Point mutations in a nanobody directed at a DUF433 protein

The target was a bacterial DUF433 domain-containing protein.

Target sequence: MNLNRITFDPNVMGGKPCIRGMRVTVGTIVGLLATGRSNDEIIEAYPYLEMEDLRQALSYAAWRAEEVDIPVVFS

Starting nanobody (numbered sequentially, not by an antibody scheme): EVQLVESGGGLVQPGGSLTLSCAASGFTEIADFMAWYRQAPGKKRELVAYILLTGTTNYMKSVKGRFTISRDNAKNSVYLQMNSLRAEDTAVYYCAAKYDDDPDLYWGQGTLVTVSS

Computed backbone of the complex, before any changes:
Amino acid sequence: MNLNRITFDPNVMGGKPCIRGMRVTVGTIVGLLATGRSNDEIIEAYPYLEMEDLRQALSYAAWRAEEVDIPVVFS
Amino acid sequence: EVQLVESGGGLVQPGGSLTLSCAASGFTEIADFMAWYRQAPGKKRELVAYILLTGTTNYMKSVKGRFTISRDNAKNSVYLQMNSLRAEDTAVYYCAAKYDDDPDLYWGQGTLVTVSS
């Protein structure tokens, strides 16, 4: 799984996962898709995005959604 | 207050040249994306060229090789050098920029370019 377009910089969007160092987050892209926007509509709104950017944003989100929390036992 | 202000439009003959300028004011950050769009009467607004903070540029097919986009980050400005102008380049040209995650662009007021003999 190649996620080389997903970037983390504490000075960009507070360290949220972004696309290629730009101020557009994975969460924003996934949220737009979830509201029913097509890939073409997203690229029209963000003309510098490519289909691979959208694919990697979804791949990253899917990977994070399968993350398992490990319980911490307090004594 | 934030705004984008275009200048440099006018009337030119086919084959002529113009330089459009756009100055951004009131922004605390440098835009990731700056662009020129154009709209001819009765047509949809179309993306002409853009330039990213990295210097990456992109041009619509019909203007490639004739138009050159550039930016000056110290002046928070973007420019469009238009050479070998044709009648089909007649349109209102709009500066646009993206400073945040919002799908909406910041827009200028537009500057008219008329290419006519």
């Amino acid at each position: 799984m190649n996620l080389n377009r997903i970037t983390f910089d504490p000075n960009v969007m507070g360290g949220k996962p972004c696309i290629r160092g730009m101020r557009v987050t994975v969460g924003t892209i996934v949220g737009l898709l979830a509201t029913g926007r097509s890939n073409d509509e997203i690229i029209e709104a963000y003309p510098y995005l490519e289909m691979e950017d959208l694919r990697q944003a979804l791949s990253y989100a899917a990977w994070r959604a399968e993350e398992v929390d490990i319980p911490v036992v307090f004594s | 207050e934030v705004q984008l202000v275009e200048s440099g439009g006018g009337l030119v003959q086919p084959g002529g040249s113009l330089t459009l300028s756009c100055a951004a004011s009131g922004f605390t950050e440098i835009a990731d994306f700056m662009a020129w769009y154009r709209q001819a009467p009765g047509k949809k607004r179309e993306l002409v060229a853009y330039i990213l903070l990295t210097g990456t540029t992109n041009y619509m097919k019909s203007v490639k090789g004739r138009f050159t986009i550039s930016r000056d980050n110290a002046k928070n400005s973007v420019y469009l050098q238009m050479n070998s102008l044709r009648a089909e380049d007649t349109a209102v040209y709009y500066c646009a920029a993206k400073y945040d995650d919002d799908p909406d662009l910041y827009w200028g007021q537009g500057t008219l370019v008329t290419v006519s003999s």

All structures and effects on binding were computed, and none was measured experimentally.

(1) The first candidate carried I30P in CDR1, where the isoleucine backbone had hydrogen-bonded to target R23. Predicted binding was essentially unaffected, and the starting design remained the baseline. Proline made no lasting contact with the target, suggesting that this bond was dispensable.

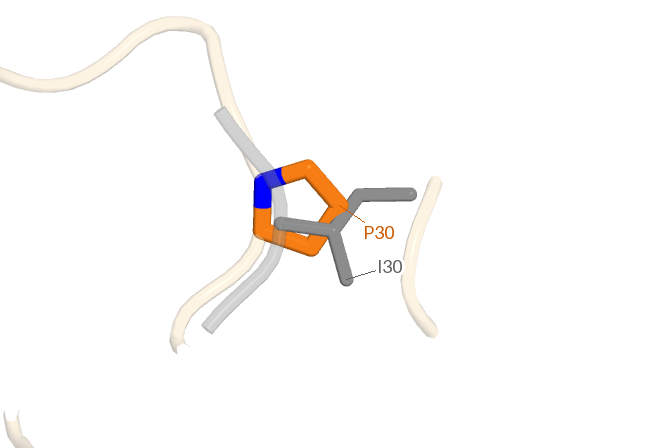
I30P, with the old side chain in gray and the new in orange; target residues, blue in other close-ups, are too distant to be drawn. Dashes in these pictures mark polar contacts in a single prediction; the text counts only contacts that most of the models share.

(2) D101H replaced a CDR3 aspartate that lay against target M13, V24 and T28 and hydrogen-bonded to T25, T28 and, through its own backbone, Y46. With histidine, computed binding came out weaker than for the baseline. The candidate could not be placed reliably, but a bulkier, largely neutral ring probably could not reproduce the carboxylate's bonds to the threonines.

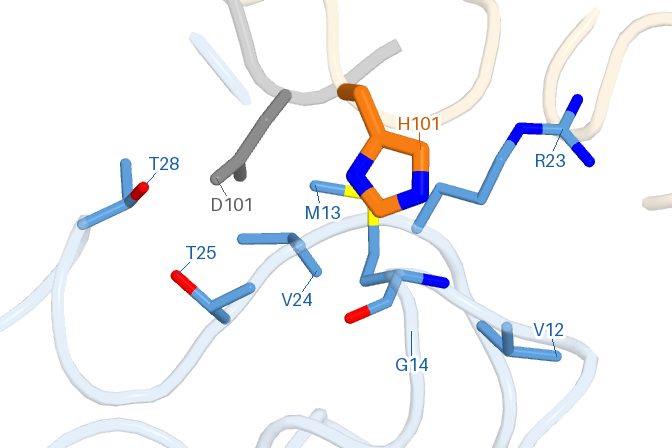
D101H laid onto the baseline pose, with target M13, R23, V24, T25 and T28.

(3) F33Y added a hydroxyl to a CDR1 ring that rested on target P47 and Y48. The predicted effect was unfavorable, and phenylalanine was retained. The new contacts were uncertain; a polar group may have been costly to bury against this largely nonpolar patch.

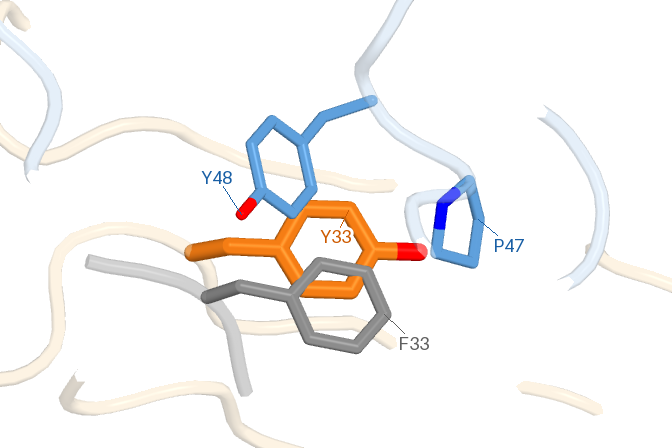
F33Y beside target P47 and Y48.

(4) E29D shortened a CDR1 side chain that formed a salt bridge with target R23. The candidate showed no appreciable change in predicted affinity and was not adopted. Aspartate preserved the salt bridge, so either acid appeared able to reach the flexible arginine.

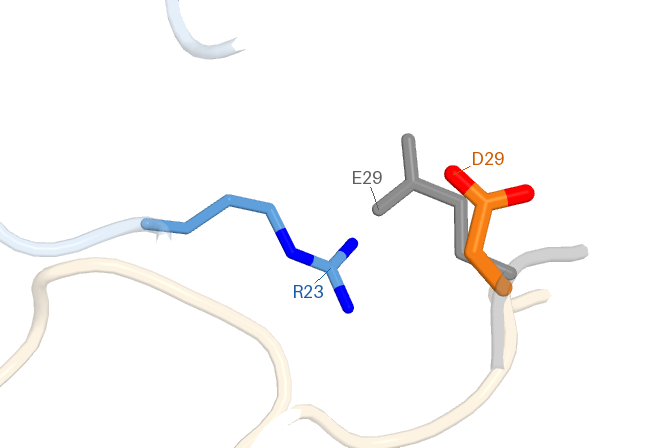
E29D beside target R23.

(5) D32E lengthened a CDR1 aspartate that touched target M22 and R23, pairing with the arginine's charge and hydrogen-bonding to its backbone. The mutation was expected to leave binding much the same, and the baseline stood. Glutamate kept the packing and the hydrogen bond and reached target Y48, but lost the salt bridge. Elsewhere, binder P103 met target L32, while binder I30 and Y99 lost their backbone bonds to R23. These changes may have offset one another.

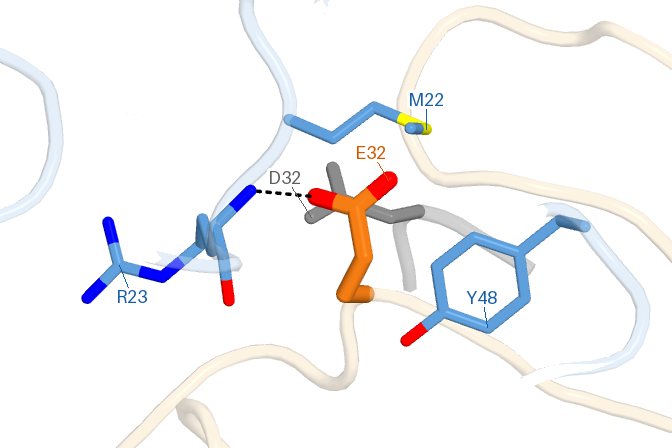
D32E with target M22, R23 and Y48.

(6) E29Y was examined next, removing the CDR1 charge that paired with target R23. Modelled binding was about unchanged, and the mutation was set aside. Tyrosine lay against the arginine instead, implying that the salt bridge either contributed little or could be replaced by aromatic contact.

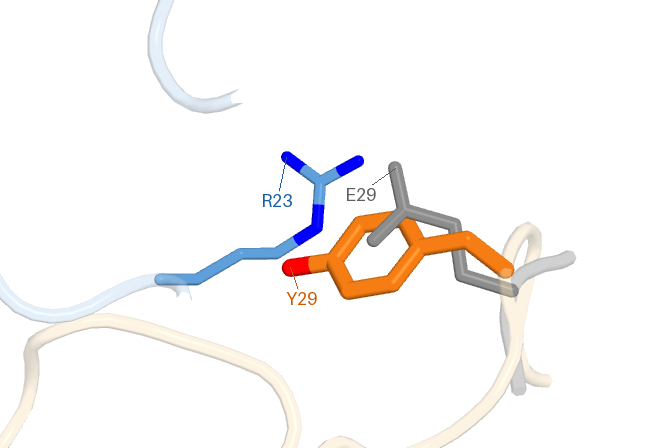
E29Y beside target R23.

(7) Y99W enlarged a CDR3 residue whose backbone hydrogen-bonded to target R23. With tryptophan, predicted binding came out about equal to that of the baseline, which was kept. The new residue only grazed R23, so neither the bond nor the identity of the ring seemed important.

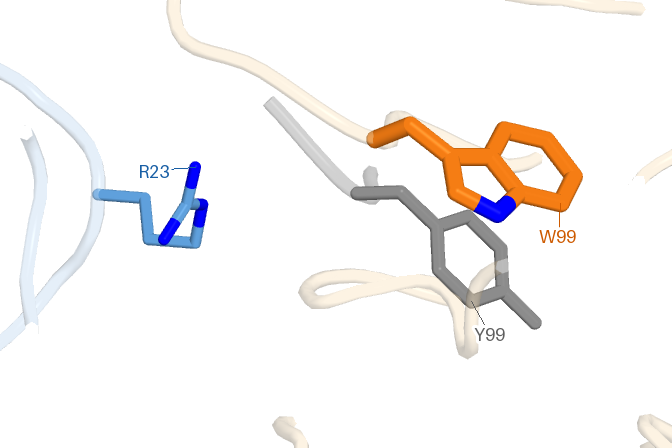
Y99W near target R23.

(8) D32L put a nonpolar side chain in place of the CDR1 aspartate that contacted target M22 and formed a salt bridge and hydrogen bond with R23. The computed effect was strongly unfavorable, and the candidate was dropped. No dependable pose emerged. Since glutamate had been tolerated without the salt bridge, the likely problem was the loss of a polar, acidic group beside R23 rather than of that particular ion pair.

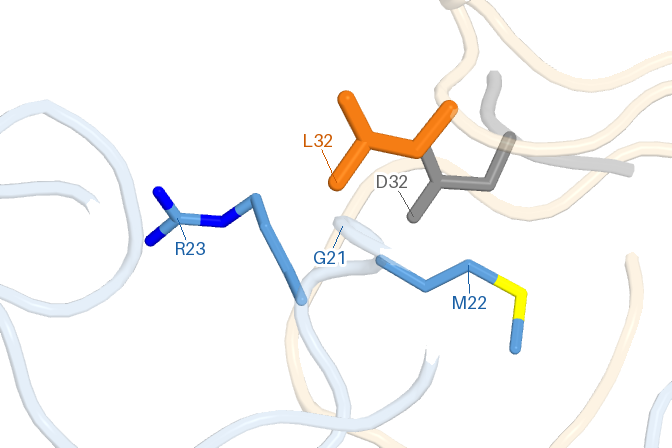
D32L with target G21, M22 and R23.

(9) F33M exchanged the CDR1 ring lying on target P47 and Y48 for a flexible thioether. Predicted affinity showed no real change, and the baseline was retained. Methionine covered the same residues. Binder D100 gained a salt bridge to target R23, while binder I30, D32 and Y99 lost hydrogen bonds to it. Taken with F33Y, this suggested that position 33 needed nonpolar character more than aromaticity.

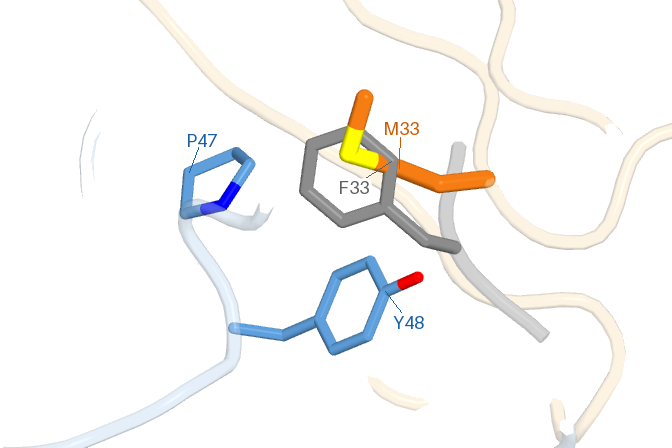
F33M beside target P47 and Y48.

(10) L52R introduced a positive charge in CDR2, where leucine had contacted target Y48. Adding it was predicted to make little difference to binding, and it was not carried forward. The arginine sat near the like charge of target R20, and the nanobody shifted. Binder K98 gained contacts with target R23 and V24, and binder D101 replaced D32 in pairing with R23, while binder I30 lost its bond to R23 and L47 left target P47. The rearrangement may have compensated for the repulsion.

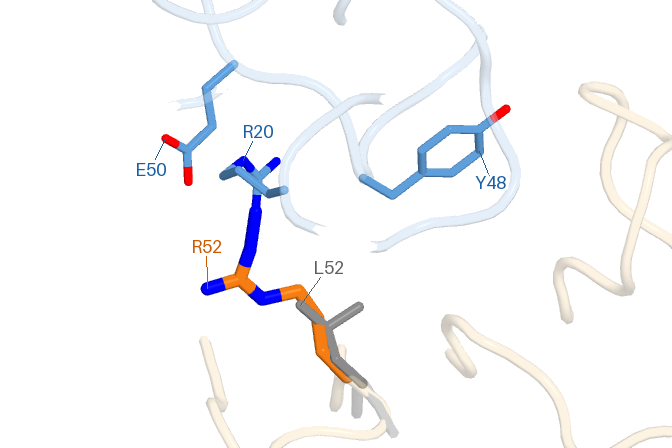
L52R with target R20, Y48 and E50.

(11) This candidate carried P103F, at a CDR3 proline that touched target Y46. Predicted binding was enhanced, and the candidate became the baseline. Phenylalanine nestled against target L32, R37, A45 and Y46, and the backbones of binder residues 102 and 103 hydrogen-bonded to Y46, although binder I30 and Y99 lost their bonds to target R23. The ring probably buried surface beyond proline's reach, and removing proline also freed a backbone NH, which may have helped.

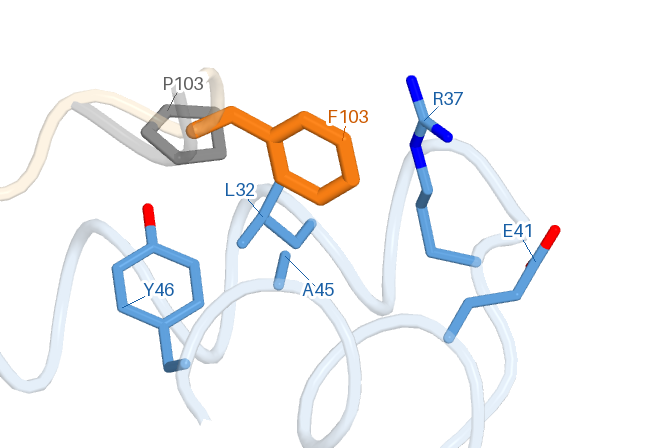
P103F with target L32, R37, E41, A45 and Y46.

(12) Y50E, made on the P103F baseline, substituted an acid for a CDR2 tyrosine that lay against target P47 and Y48. With glutamate, modelled binding came out far weaker, and tyrosine was kept. The new side chain formed a salt bridge with target R20 but also approached the target's own E50. The pose moved, creating some contacts but separating binder F33 from target P47, binder L52 from target Y48, and binder K98 from target A45. Lost aromatic packing and charge repulsion probably outweighed the salt bridge.

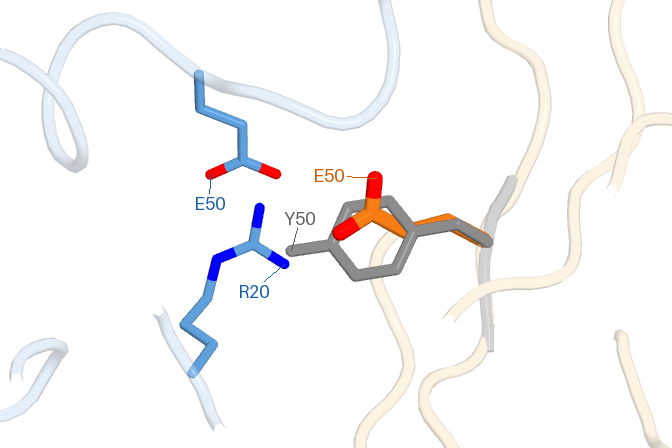
Y50E, with the previous binder laid onto the new pose, beside target R20 and E50.

(13) K98L replaced a CDR3 lysine that hydrogen-bonded to the backbone of target A45 and ran alongside Y46 and Y48. The predicted effect was unfavorable, and the baseline stood. Leucine retained only the Y48 contact. In the shifted pose, binder D32 and F33 met target M22 and binder F103 met target V24, but F33 left target P47 and binder Y50 and L52 left Y48. Lysine's reach and terminal amine may have held the nanobody in register.

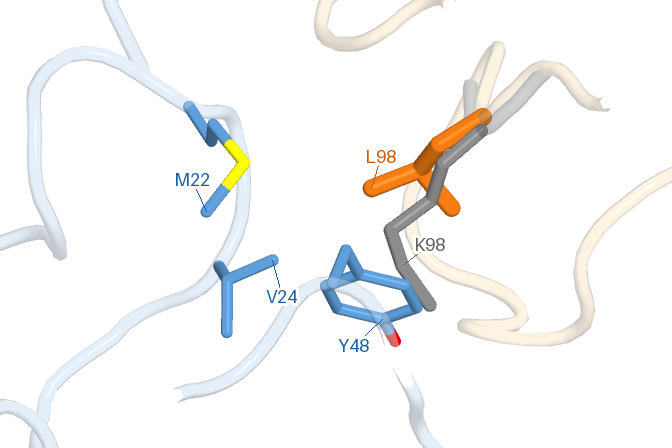
K98L, with the previous binder laid onto the new pose, beside target M22, V24 and Y48.

(14) Y50I placed a branched aliphatic residue where the CDR2 tyrosine had covered target P47 and Y48. The candidate showed a large loss in predicted affinity and was discarded. Its position on the target was uncertain. Together with Y50E, the result suggested that tyrosine's broad, flat side chain mattered and that hydrophobicity alone was insufficient.

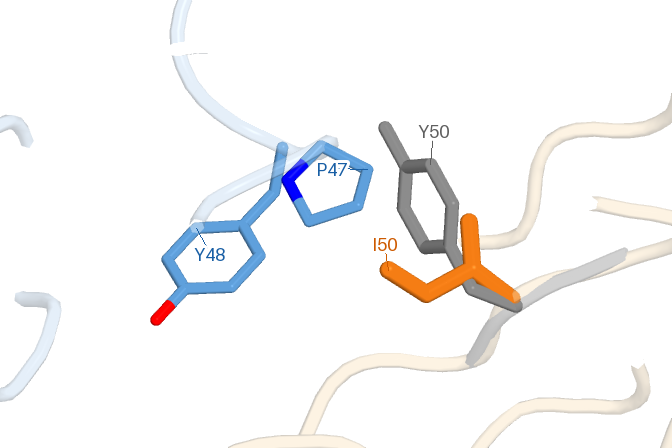
Y50I laid onto the baseline pose, with target P47 and Y48.

(15) D101N neutralized the CDR3 aspartate, which in this baseline touched target V24 and T28 and hydrogen-bonded to R23, T25, T28 and Y46. The mutation was expected to weaken binding and was not kept. Asparagine preserved the bonds to T25, T28 and Y46, traded V24 for target M13, and lost the backbone-to-backbone bond with R23. As with histidine, loss of charge was a plausible cause, since a carboxylate generally accepts stronger hydrogen bonds than a neutral group.

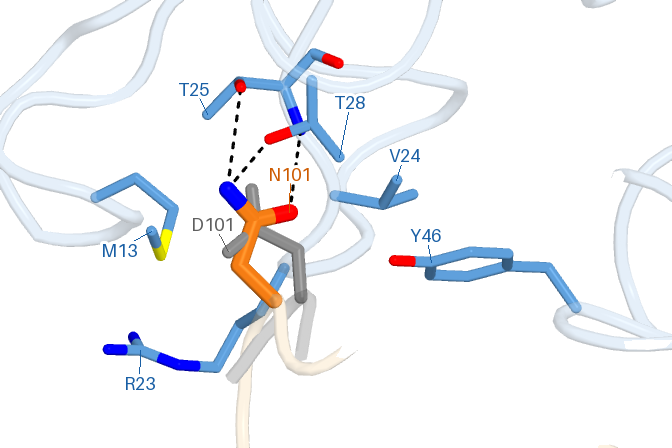
D101N with target M13, R23, V24, T25, T28 and Y46.

(16) D102E was examined at a CDR3 position whose backbone hydrogen-bonded to target Y46. Computed binding was enhanced, and the mutation was carried forward. Glutamate made the same backbone bond, and elsewhere binder L52 gained contact with target M22. These contacts did not clearly explain the improvement.

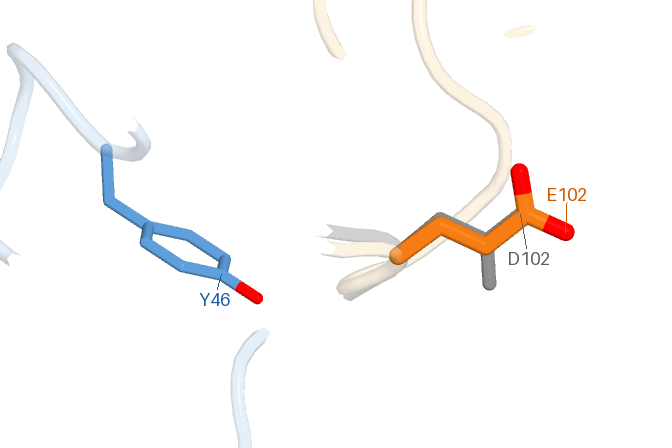
D102E beside target Y46.

The best design combined P103F and D102E. It was predicted to bind far better than the starting nanobody, with moderate confidence in the modelled interface.

Final sequence: EVQLVESGGGLVQPGGSLTLSCAASGFTEIADFMAWYRQAPGKKRELVAYILLTGTTNYMKSVKGRFTISRDNAKNSVYLQMNSLRAEDTAVYYCAAKYDDEFDLYWGQGTLVTVSS

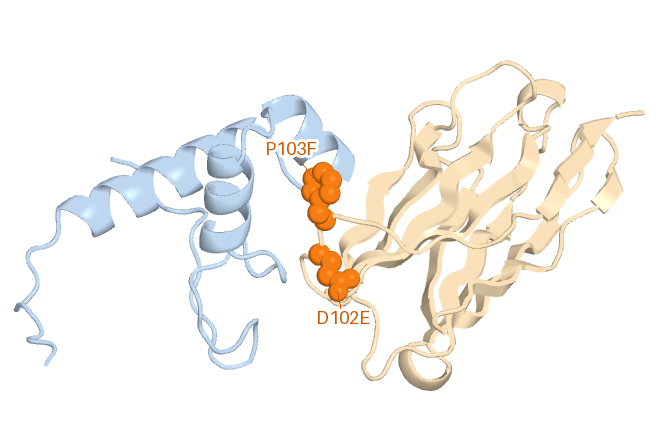
The final complex, with the target in pale blue, the binder in pale orange and the side chains of binder E102 and F103 as orange spheres.

Overall, the predictions favored a binder anchored through CDR3, with aspartate at 101 hydrogen-bonding to target T25 and T28, lysine at 98 reaching the backbone of target A45, and phenylalanine at 103 against target L32, R37, A45 and Y46. Glutamate was preferred to aspartate at 102, for unclear reasons. Target P47 and Y48 were best covered by tyrosine at binder position 50 and a nonpolar residue, phenylalanine or methionine, at 33. Beside target R23, either acid served at binder position 32, while positions 29, 30, 52 and 99 tolerated the substitutions tried without benefit. The predictions argued against removing the charge at 101, placing leucine at 32 or 98, adding a hydroxyl at 33, or exchanging the ring at 50 for an acidic or branched aliphatic side chain.